A nanobody against a 4Fe-4S ferredoxin-type domain-containing protein from Oscillibacter

Target sequence: MKRSDYLKLCVSAAMLTYRKPKVLYAGIEYYPEGYEMRFDKSGKAIHTAILRDCAKKNCLFYCPLKKVQEVARDE

Starting nanobody: QVQLVESGGGVVQPGRSLRLSCAASGSTSSIDAMGWYRQAPGKQRELVASIDTSDGSTNYADSVKGRFTISRDNSKNTMYLQMNSLKPEDTAVYYCYALAFDSYSSYYYRMRLYWGQGTQVTVSS

A model of the two together, with the target as the first chain:
Amino acid sequence: MKRSDYLKLCVSAAMLTYRKPKVLYAGIEYYPEGYEMRFDKSGKAIHTAILRDCAKKNCLFYCPLKKVQEVARDE
Amino acid sequence: QVQLVESGGGVVQPGRSLRLSCAASGSTSSIDAMGWYRQAPGKQRELVASIDTSDGSTNYADSVKGRFTISRDNSKNTMYLQMNSLKPEDTAVYYCYALAFDSYSSYYYRMRLYWGQGTQVTVSS
Repeated sequence: MKRSDYLKLCVSAAMLTYRKPKVLYAGIEYYPEGYEMRFDKSGKAIHTAILRDCAKKNCLFYCPLKKVQEVARDE
Repeated sequence: QVQLVESGGGVVQPGRSLRLSCAASGSTSSIDAMGWYRQAPGKQRELVASIDTSDGSTNYADSVKGRFTISRDNSKNTMYLQMNSLKPEDTAVYYCYALAFDSYSSYYYRMRLYWGQGTQVTVSS
């Protein structure tokens, strides 16, 4: 997923009390909560999404941002 | 590490204009985007406008397109919202926000979301 688009969803998810935006990772929906960037030894940027489990709200998942996908919204 | 202060709110008649300001201080070079949300009584917060600091691209809620303009003065670390043709439906507390990247080392950055206290805008005849 494009970094700027993902970050907009993070802001929206933090702001809304209902109908929070969700994203897909490995076929499962999550709330986009955060983002990290690290540089490896060669100086290559590694982009990580921080995702909140929609069911177990105390669970966070760290995954590659490039594997995160938008959810089509029909409302 | 970032503080935001809103100003420019007030009471105005329908059809008039206001300009809101959001002054950022602290680690302002780490700011990646800024914007405005608003909350009317009995409603949840909604996006009004946002601006990306890297390329200046903007986004607007449909309800404000053509009436509101977001802009940023990088030299002053201040974001503005020009609100024209104000309607009673625009009555809300307006909050500025900043999306920033806190550096933990030269190799590690994390997103942080910062908020202002809000400024009241009231549009009534």

The site combines a target helix, running through Arg3, Leu7, Val11 and Met15, with a strand from Glu33 to Phe39. The nanobody's CDR3 loop pairs with the strand and leans on the helix, while its framework meets target residues Val11 and Met15 to Tyr18. Both chains are numbered sequentially, without an antibody scheme. Every structure here, and every gain, loss or tie, is a computed estimate, not a measurement.

1. What do Leu99Trp, Tyr107Lys, Tyr108Asp and Met111Lys do in CDR3? The modelled interface deteriorates sharply, with no reliable pose. Leu99 and Met111 lay against target Leu7, a greasy spot that may suit neither extra bulk nor charge. Asp108 also puts an acid where tyrosine hydrogen-bonded to target Glu36.

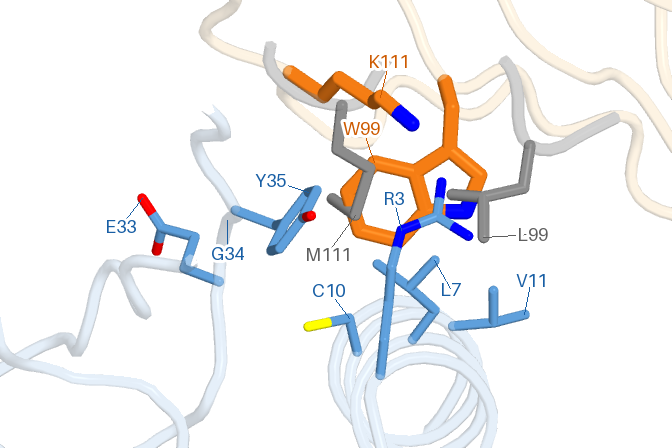
Met111Lys and Leu99Trp near target Leu7, Cys10 and Tyr35, with old side chains gray, new ones orange and target residues blue. Only one of the repeated predictions is pictured each time, with dashes for its possible hydrogen bonds; some don't hold up in repeat predictions, and the text doesn't count them.

2. How does Asp32Thr in CDR1 fare with Ser106Thr, Tyr107Glu and Tyr109Pro in CDR3? The candidate scores far below the start and cannot be placed confidently. Tyr109 shared backbone hydrogen bonding with target Met37, and proline, lacking an amide hydrogen, plausibly disrupts that pairing. Thr32 also lacks the charge that engaged target Arg3.

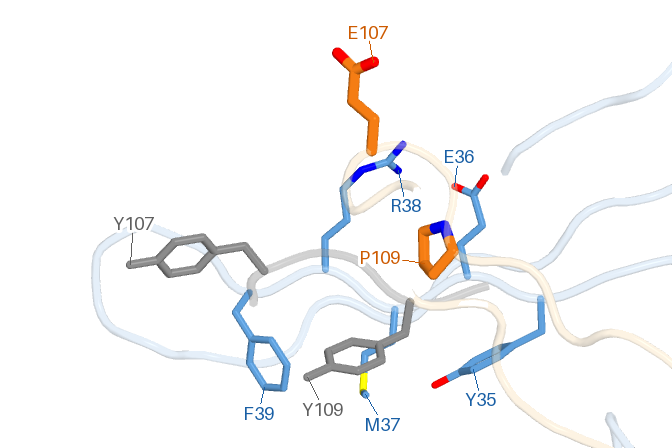
Tyr109Pro and Tyr107Glu, laid onto the earlier pose, beside target Met37 to Phe39.

3. What about Tyr97Gly, Phe101Leu, Tyr107Met and Leu113Ala, all in CDR3? They are predicted to be very damaging, and the pose becomes uncertain. Tyr97 covered target Val11 and Met15, Phe101 touched target Leu7 and Tyr35, and Leu113 grazed the helix. Shrinking them together probably removes too much nonpolar surface.

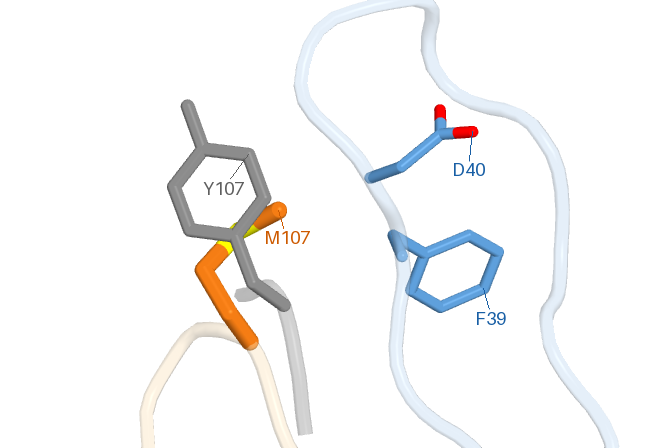
Tyr107Met near target Phe39 and Asp40.

4. And if CDR3 takes Tyr109Phe and Leu113Val? The pair is predicted to be tolerated, with no real gain, so the start remains the running best. Phe109 keeps the backbone bond to target Met37 but packs only against target Phe39. Val113 settles against target Val11 and Ala14, while binder Asp32 loses its salt bridge to target Arg3. These changes may cancel.

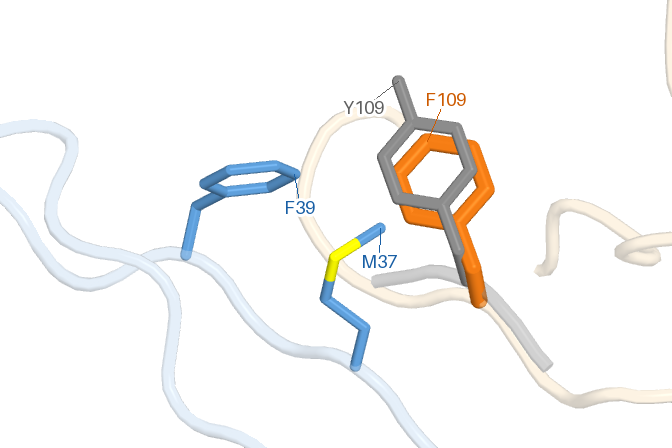
Tyr109Phe beside target Met37 and Phe39.

5. What happens with Ala100Ser and Tyr109Lys in CDR3? Computed binding is about level, and neither mutation is kept. Position 100 has no lasting contact either way. Lys109 gives up the packing on target Met37 and Phe39 but keeps the backbone bond, suggesting that the main chain matters most here in this design.

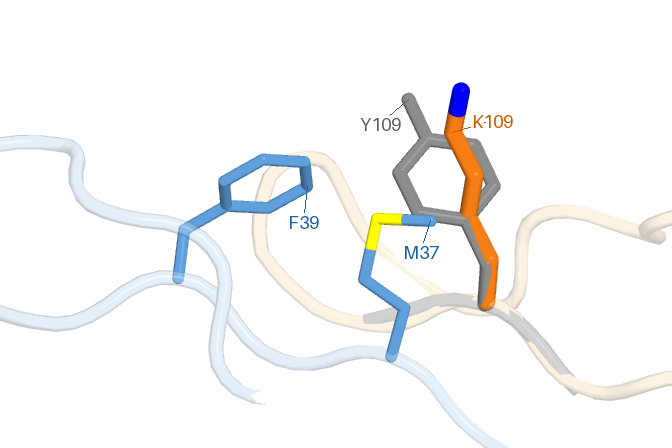
Tyr109Lys beside target Met37 and Phe39.

6. Where do Asp52Gln in CDR2 and Asp102Pro in CDR3 take us? The modelled interface improves, and this candidate becomes the running best. Neither position steadily touches the target before or after, so contacts do not explain the gain. Removing negative charge or stiffening CDR3 might contribute.

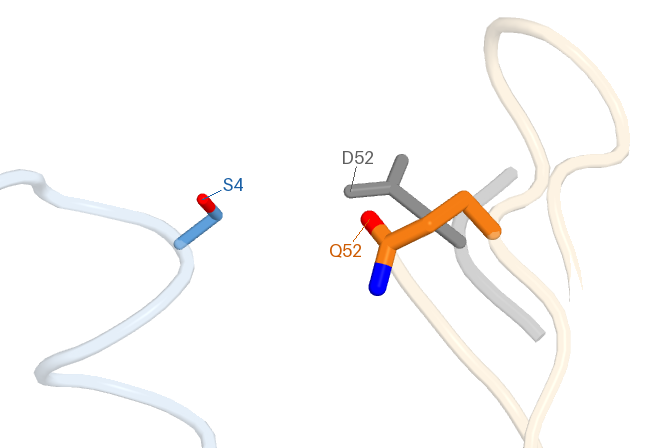
Asp52Gln with target Ser4.

7. What follows from Asp32Ser in CDR1 with Phe101Val, Arg110Ile and Leu113Val in CDR3? Computed binding goes down steeply, and no dependable pose emerges. Asp32 formed a salt bridge with target Arg3, while Arg110 formed one with target Glu36 and hydrogen-bonded to target Tyr62. Losing those charges, along with the ring at 101, is a plausible cause.

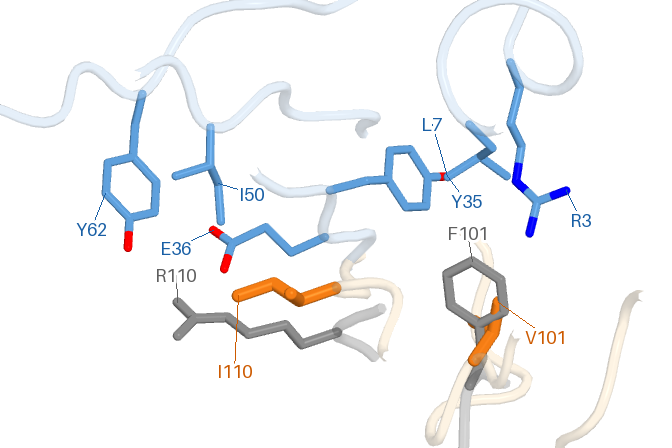
Arg110Ile and Phe101Val, laid onto the earlier pose, near target Leu7, Tyr35, Glu36 and Tyr62.

8. How about Ile31Thr and Ala33Glu in CDR1 with Arg112Phe and Leu113Val in CDR3? They are predicted to boost binding greatly, and all join the running best. Arg112 had no stable partner, whereas Phe112 lies on the target's Glu33, Gly34 and Ile50. Val113 extends leucine's contact with target Val11 to Cys10 and Ala14. Binder Glu33 only brushes target Val11, Thr31 stays clear, and Phe101 loses its packing. Added nonpolar contact is an attractive explanation, though no mutation is isolated.

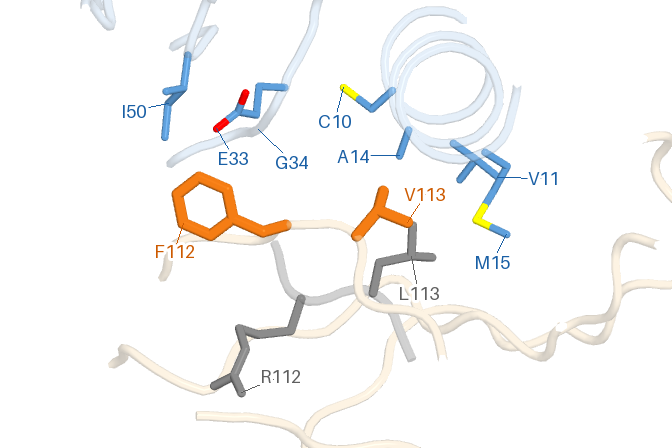
Leu113Val and Arg112Phe among target Cys10, Val11, Ala14, Glu33, Gly34 and Ile50.

9. What do Tyr109Phe and Arg110His make of this CDR3? The candidate scores far below the running best, with an unresolved pose. Tyr109 now hydrogen-bonds to target Arg3, which phenylalanine's side chain cannot do, and mostly neutral histidine is a poor substitute in the salt bridge to target Glu36. Since Phe109 was tolerated earlier, suspicion leans toward position 110, although the background has changed.

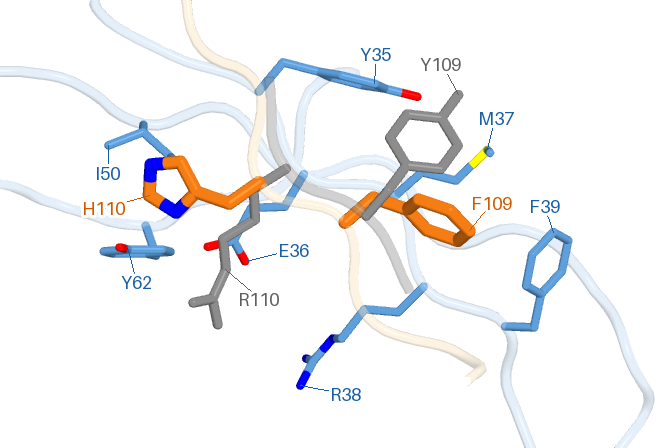
Tyr109Phe and Arg110His along target Tyr35 to Phe39.

10. Suppose CDR3 receives Leu99Tyr, Tyr109Ala, Arg110Met and Met111Tyr? The set is predicted to be highly damaging and yields no trustworthy pose. Rings replace the aliphatic side chains on target Leu7 and may crowd it. Meanwhile the ring on target Tyr35 and Met37 is removed, as is the charge facing target Glu36.

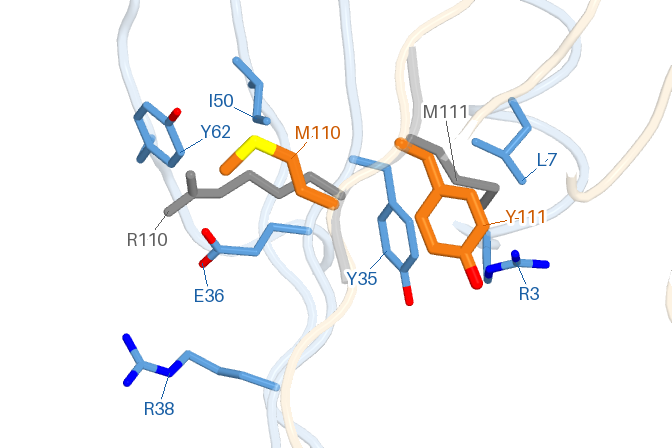
Met111Tyr and Arg110Met near target Leu7, Tyr35 and Glu36.

11. What is the effect of Ser106Trp and Met111Arg in CDR3? The modelled interface deteriorates badly, leaving the pose in doubt. Met111 nestled against target Leu7 and Tyr35, where a positive charge may be costly, as it may have been with lysine. Tryptophan could also be too large where serine skimmed target Phe39.

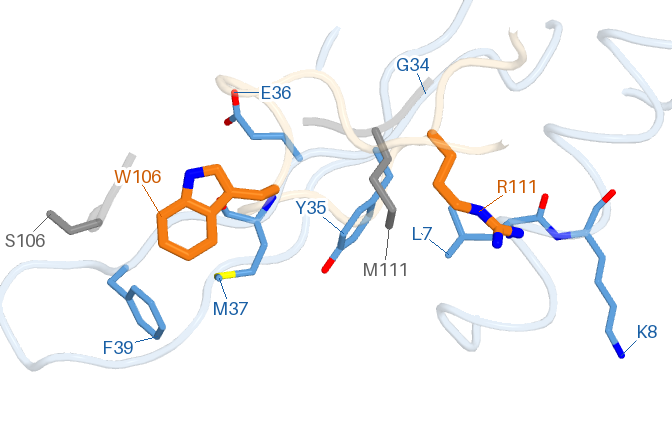
Met111Arg and Ser106Trp, laid onto the earlier pose, near target Leu7, Tyr35 and Phe39.

12. What if Thr31Ile in CDR1 and Gln52Asp in CDR2 restore the starting residues? Computed binding goes down a long way, although neither position holds a contact in either form. Binder Phe101 regains some packing, but Asp32 lets go of target Arg3, Tyr109 of target Tyr35, and Phe112 of target Glu33. At least one of the two positions seems to matter indirectly.

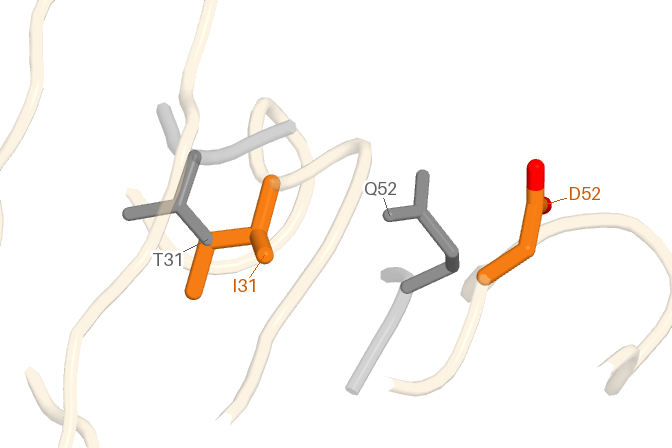
Thr31Ile and Gln52Asp, with no target residue near enough to draw.

13. How do Leu99Phe, Tyr107Asp, Tyr108Val and Arg110Asn fare in CDR3? They are predicted to diminish binding greatly. Phe99 reaches beyond target Leu7 to Cys10, Gly34 and Tyr35, but Asp107 loses the backbone bond to target Phe39. Val108 shifts from target Arg38 to Glu36, which Asn110 touches without a salt bridge. Extra packing apparently cannot repay a loosened hold on the strand.

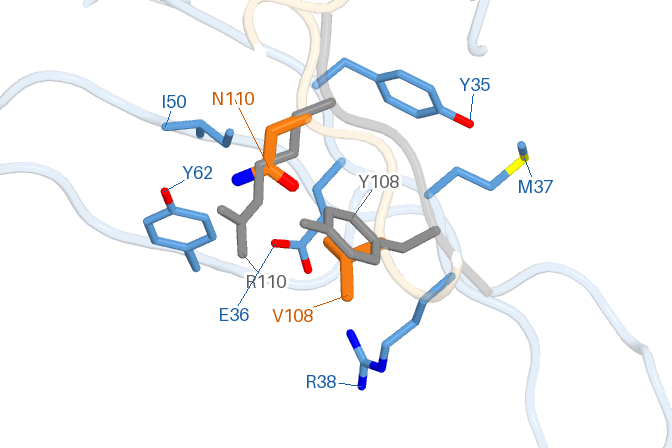
Arg110Asn and Tyr108Val near target Glu36 and Arg38.

14. What comes of Tyr97Phe, Tyr108His, Tyr109Leu and Phe112Asp in CDR3? The candidate scores far below the running best and has no convincing pose. Asp112 trades a packed ring for an acid where the target's Glu33 could repel it. Leu109 also lacks a side-chain hydrogen-bonding group for target Arg3.

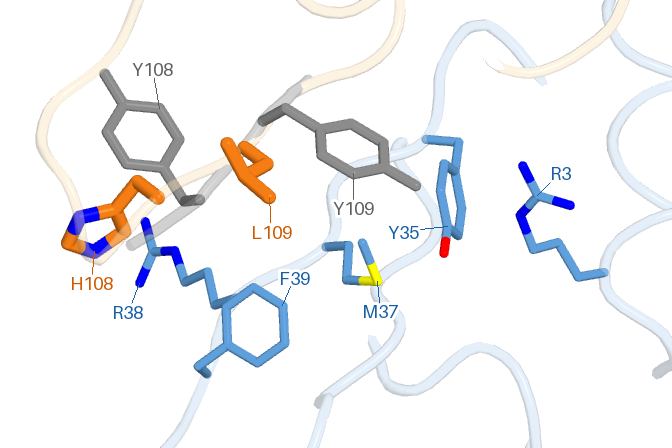
Tyr109Leu and Tyr108His near target Arg3, Met37 and Arg38.

15. And moving a hydroxyl within CDR3, through Tyr108Phe and Phe112Tyr? The exchange is predicted to be severely damaging. Phe108 still lies on target Arg38 and adds Glu36, but Tyr112 no longer holds the target's Glu33, Gly34 or Ile50. Binder Val113 also leaves target Cys10, and the Asp32 salt bridge disappears. The likelier cause is that the spot at 112 accommodates a hydroxyl poorly.

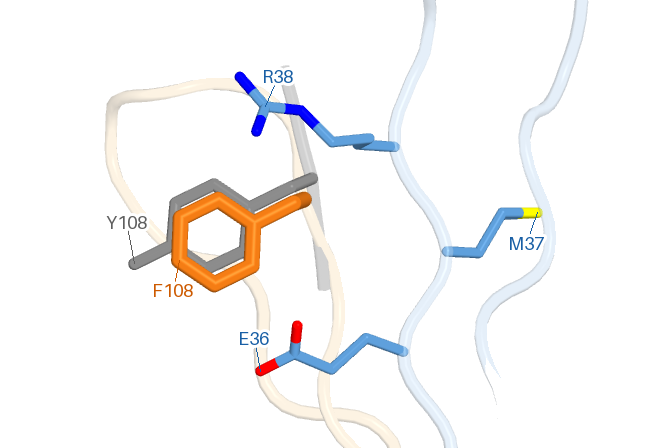
Tyr108Phe beside target Glu36 to Arg38.

16. What about Tyr107Phe and Tyr108Arg in CDR3? Computed binding goes down sharply. Phe107 preserves the backbone bond to target Phe39, but Arg108 sets a positive charge against target Arg38, where tyrosine had packed. Repulsion is a reasonable inference, and the binder's Asp32 salt bridge and Tyr109's contact with target Tyr35 are lost too.

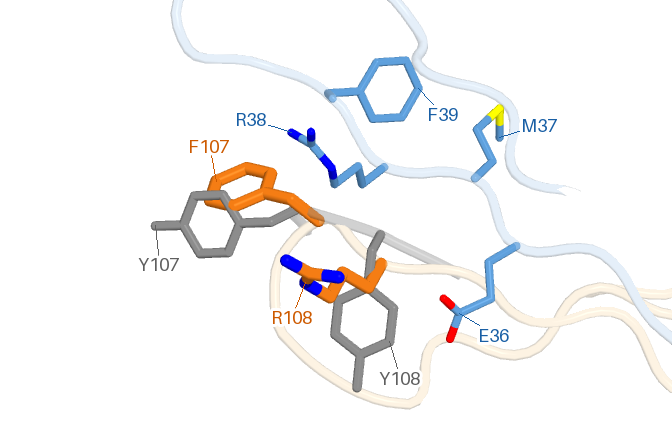
Tyr108Arg and Tyr107Phe along target Glu36 to Phe39.

17. What do Tyr97Phe and Tyr109Val do in CDR3? The modelled interface deteriorates markedly. Phe97 still covers target Val11 and Met15. Val109 keeps its backbone bond and packing with target Met37 but misses target Arg3 and Tyr35. This suggests that tyrosine's side chain matters at 109 in this background, though the lost hydroxyl at 97 may share the cost.

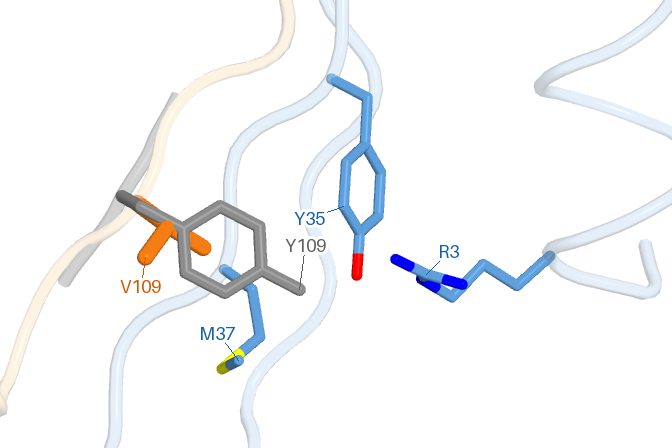
Tyr109Val near target Arg3, Tyr35 and Met37.

The best design overall is candidate 8, which scores far above the start and has a confidently predicted interface. It carries Ile31Thr, Ala33Glu, Asp52Gln, Asp102Pro, Arg112Phe and Leu113Val.

Its sequence: QVQLVESGGGVVQPGRSLRLSCAASGSTSSTDEMGWYRQAPGKQRELVASIQTSDGSTNYADSVKGRFTISRDNSKNTMYLQMNSLKPEDTAVYYCYALAFPSYSSYYYRMFVYWGQGTQVTVSS

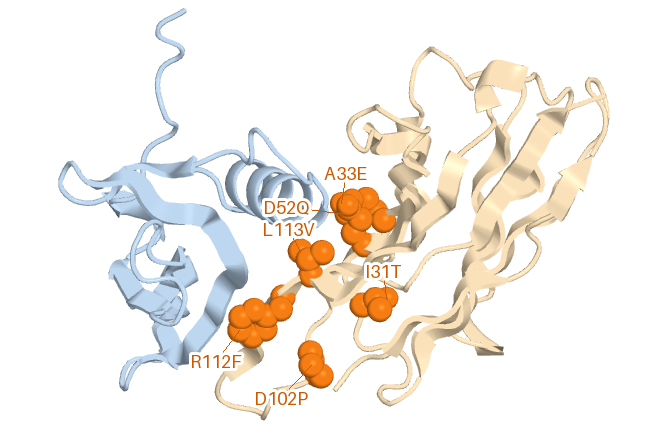
The final complex, target pale blue and binder pale orange, with side chains that differ from the start as orange spheres.

What does this target want? The predictions favor a CDR3 whose backbone at 107, 109 and 111 pairs with target Phe39, Met37 and Tyr35. Along that strand they favor Tyr108 on target Arg38, Arg110 opposite target Glu36, and Phe112 over target Gly34 and Ile50. Target Arg3 is met by binder Asp32 and Tyr109.

The helix appears to want nonpolar cover: Leu99 and Met111 on target Leu7, compact Val113 on target Cys10, Val11 and Ala14, and Tyr97 with framework Tyr37 and Trp115 around target Met15. Framework Gln44 and Arg45, never varied, hydrogen-bond to the backbone just beyond. Thr31 and Gln52 are favored as a pair despite making no contact.

The predictions argue against proline in the paired strand, charge at 111, arginine at 108, replacing Arg110, and tyrosine or aspartate at 112. Each was tried alongside other mutations, so these warnings remain inferences.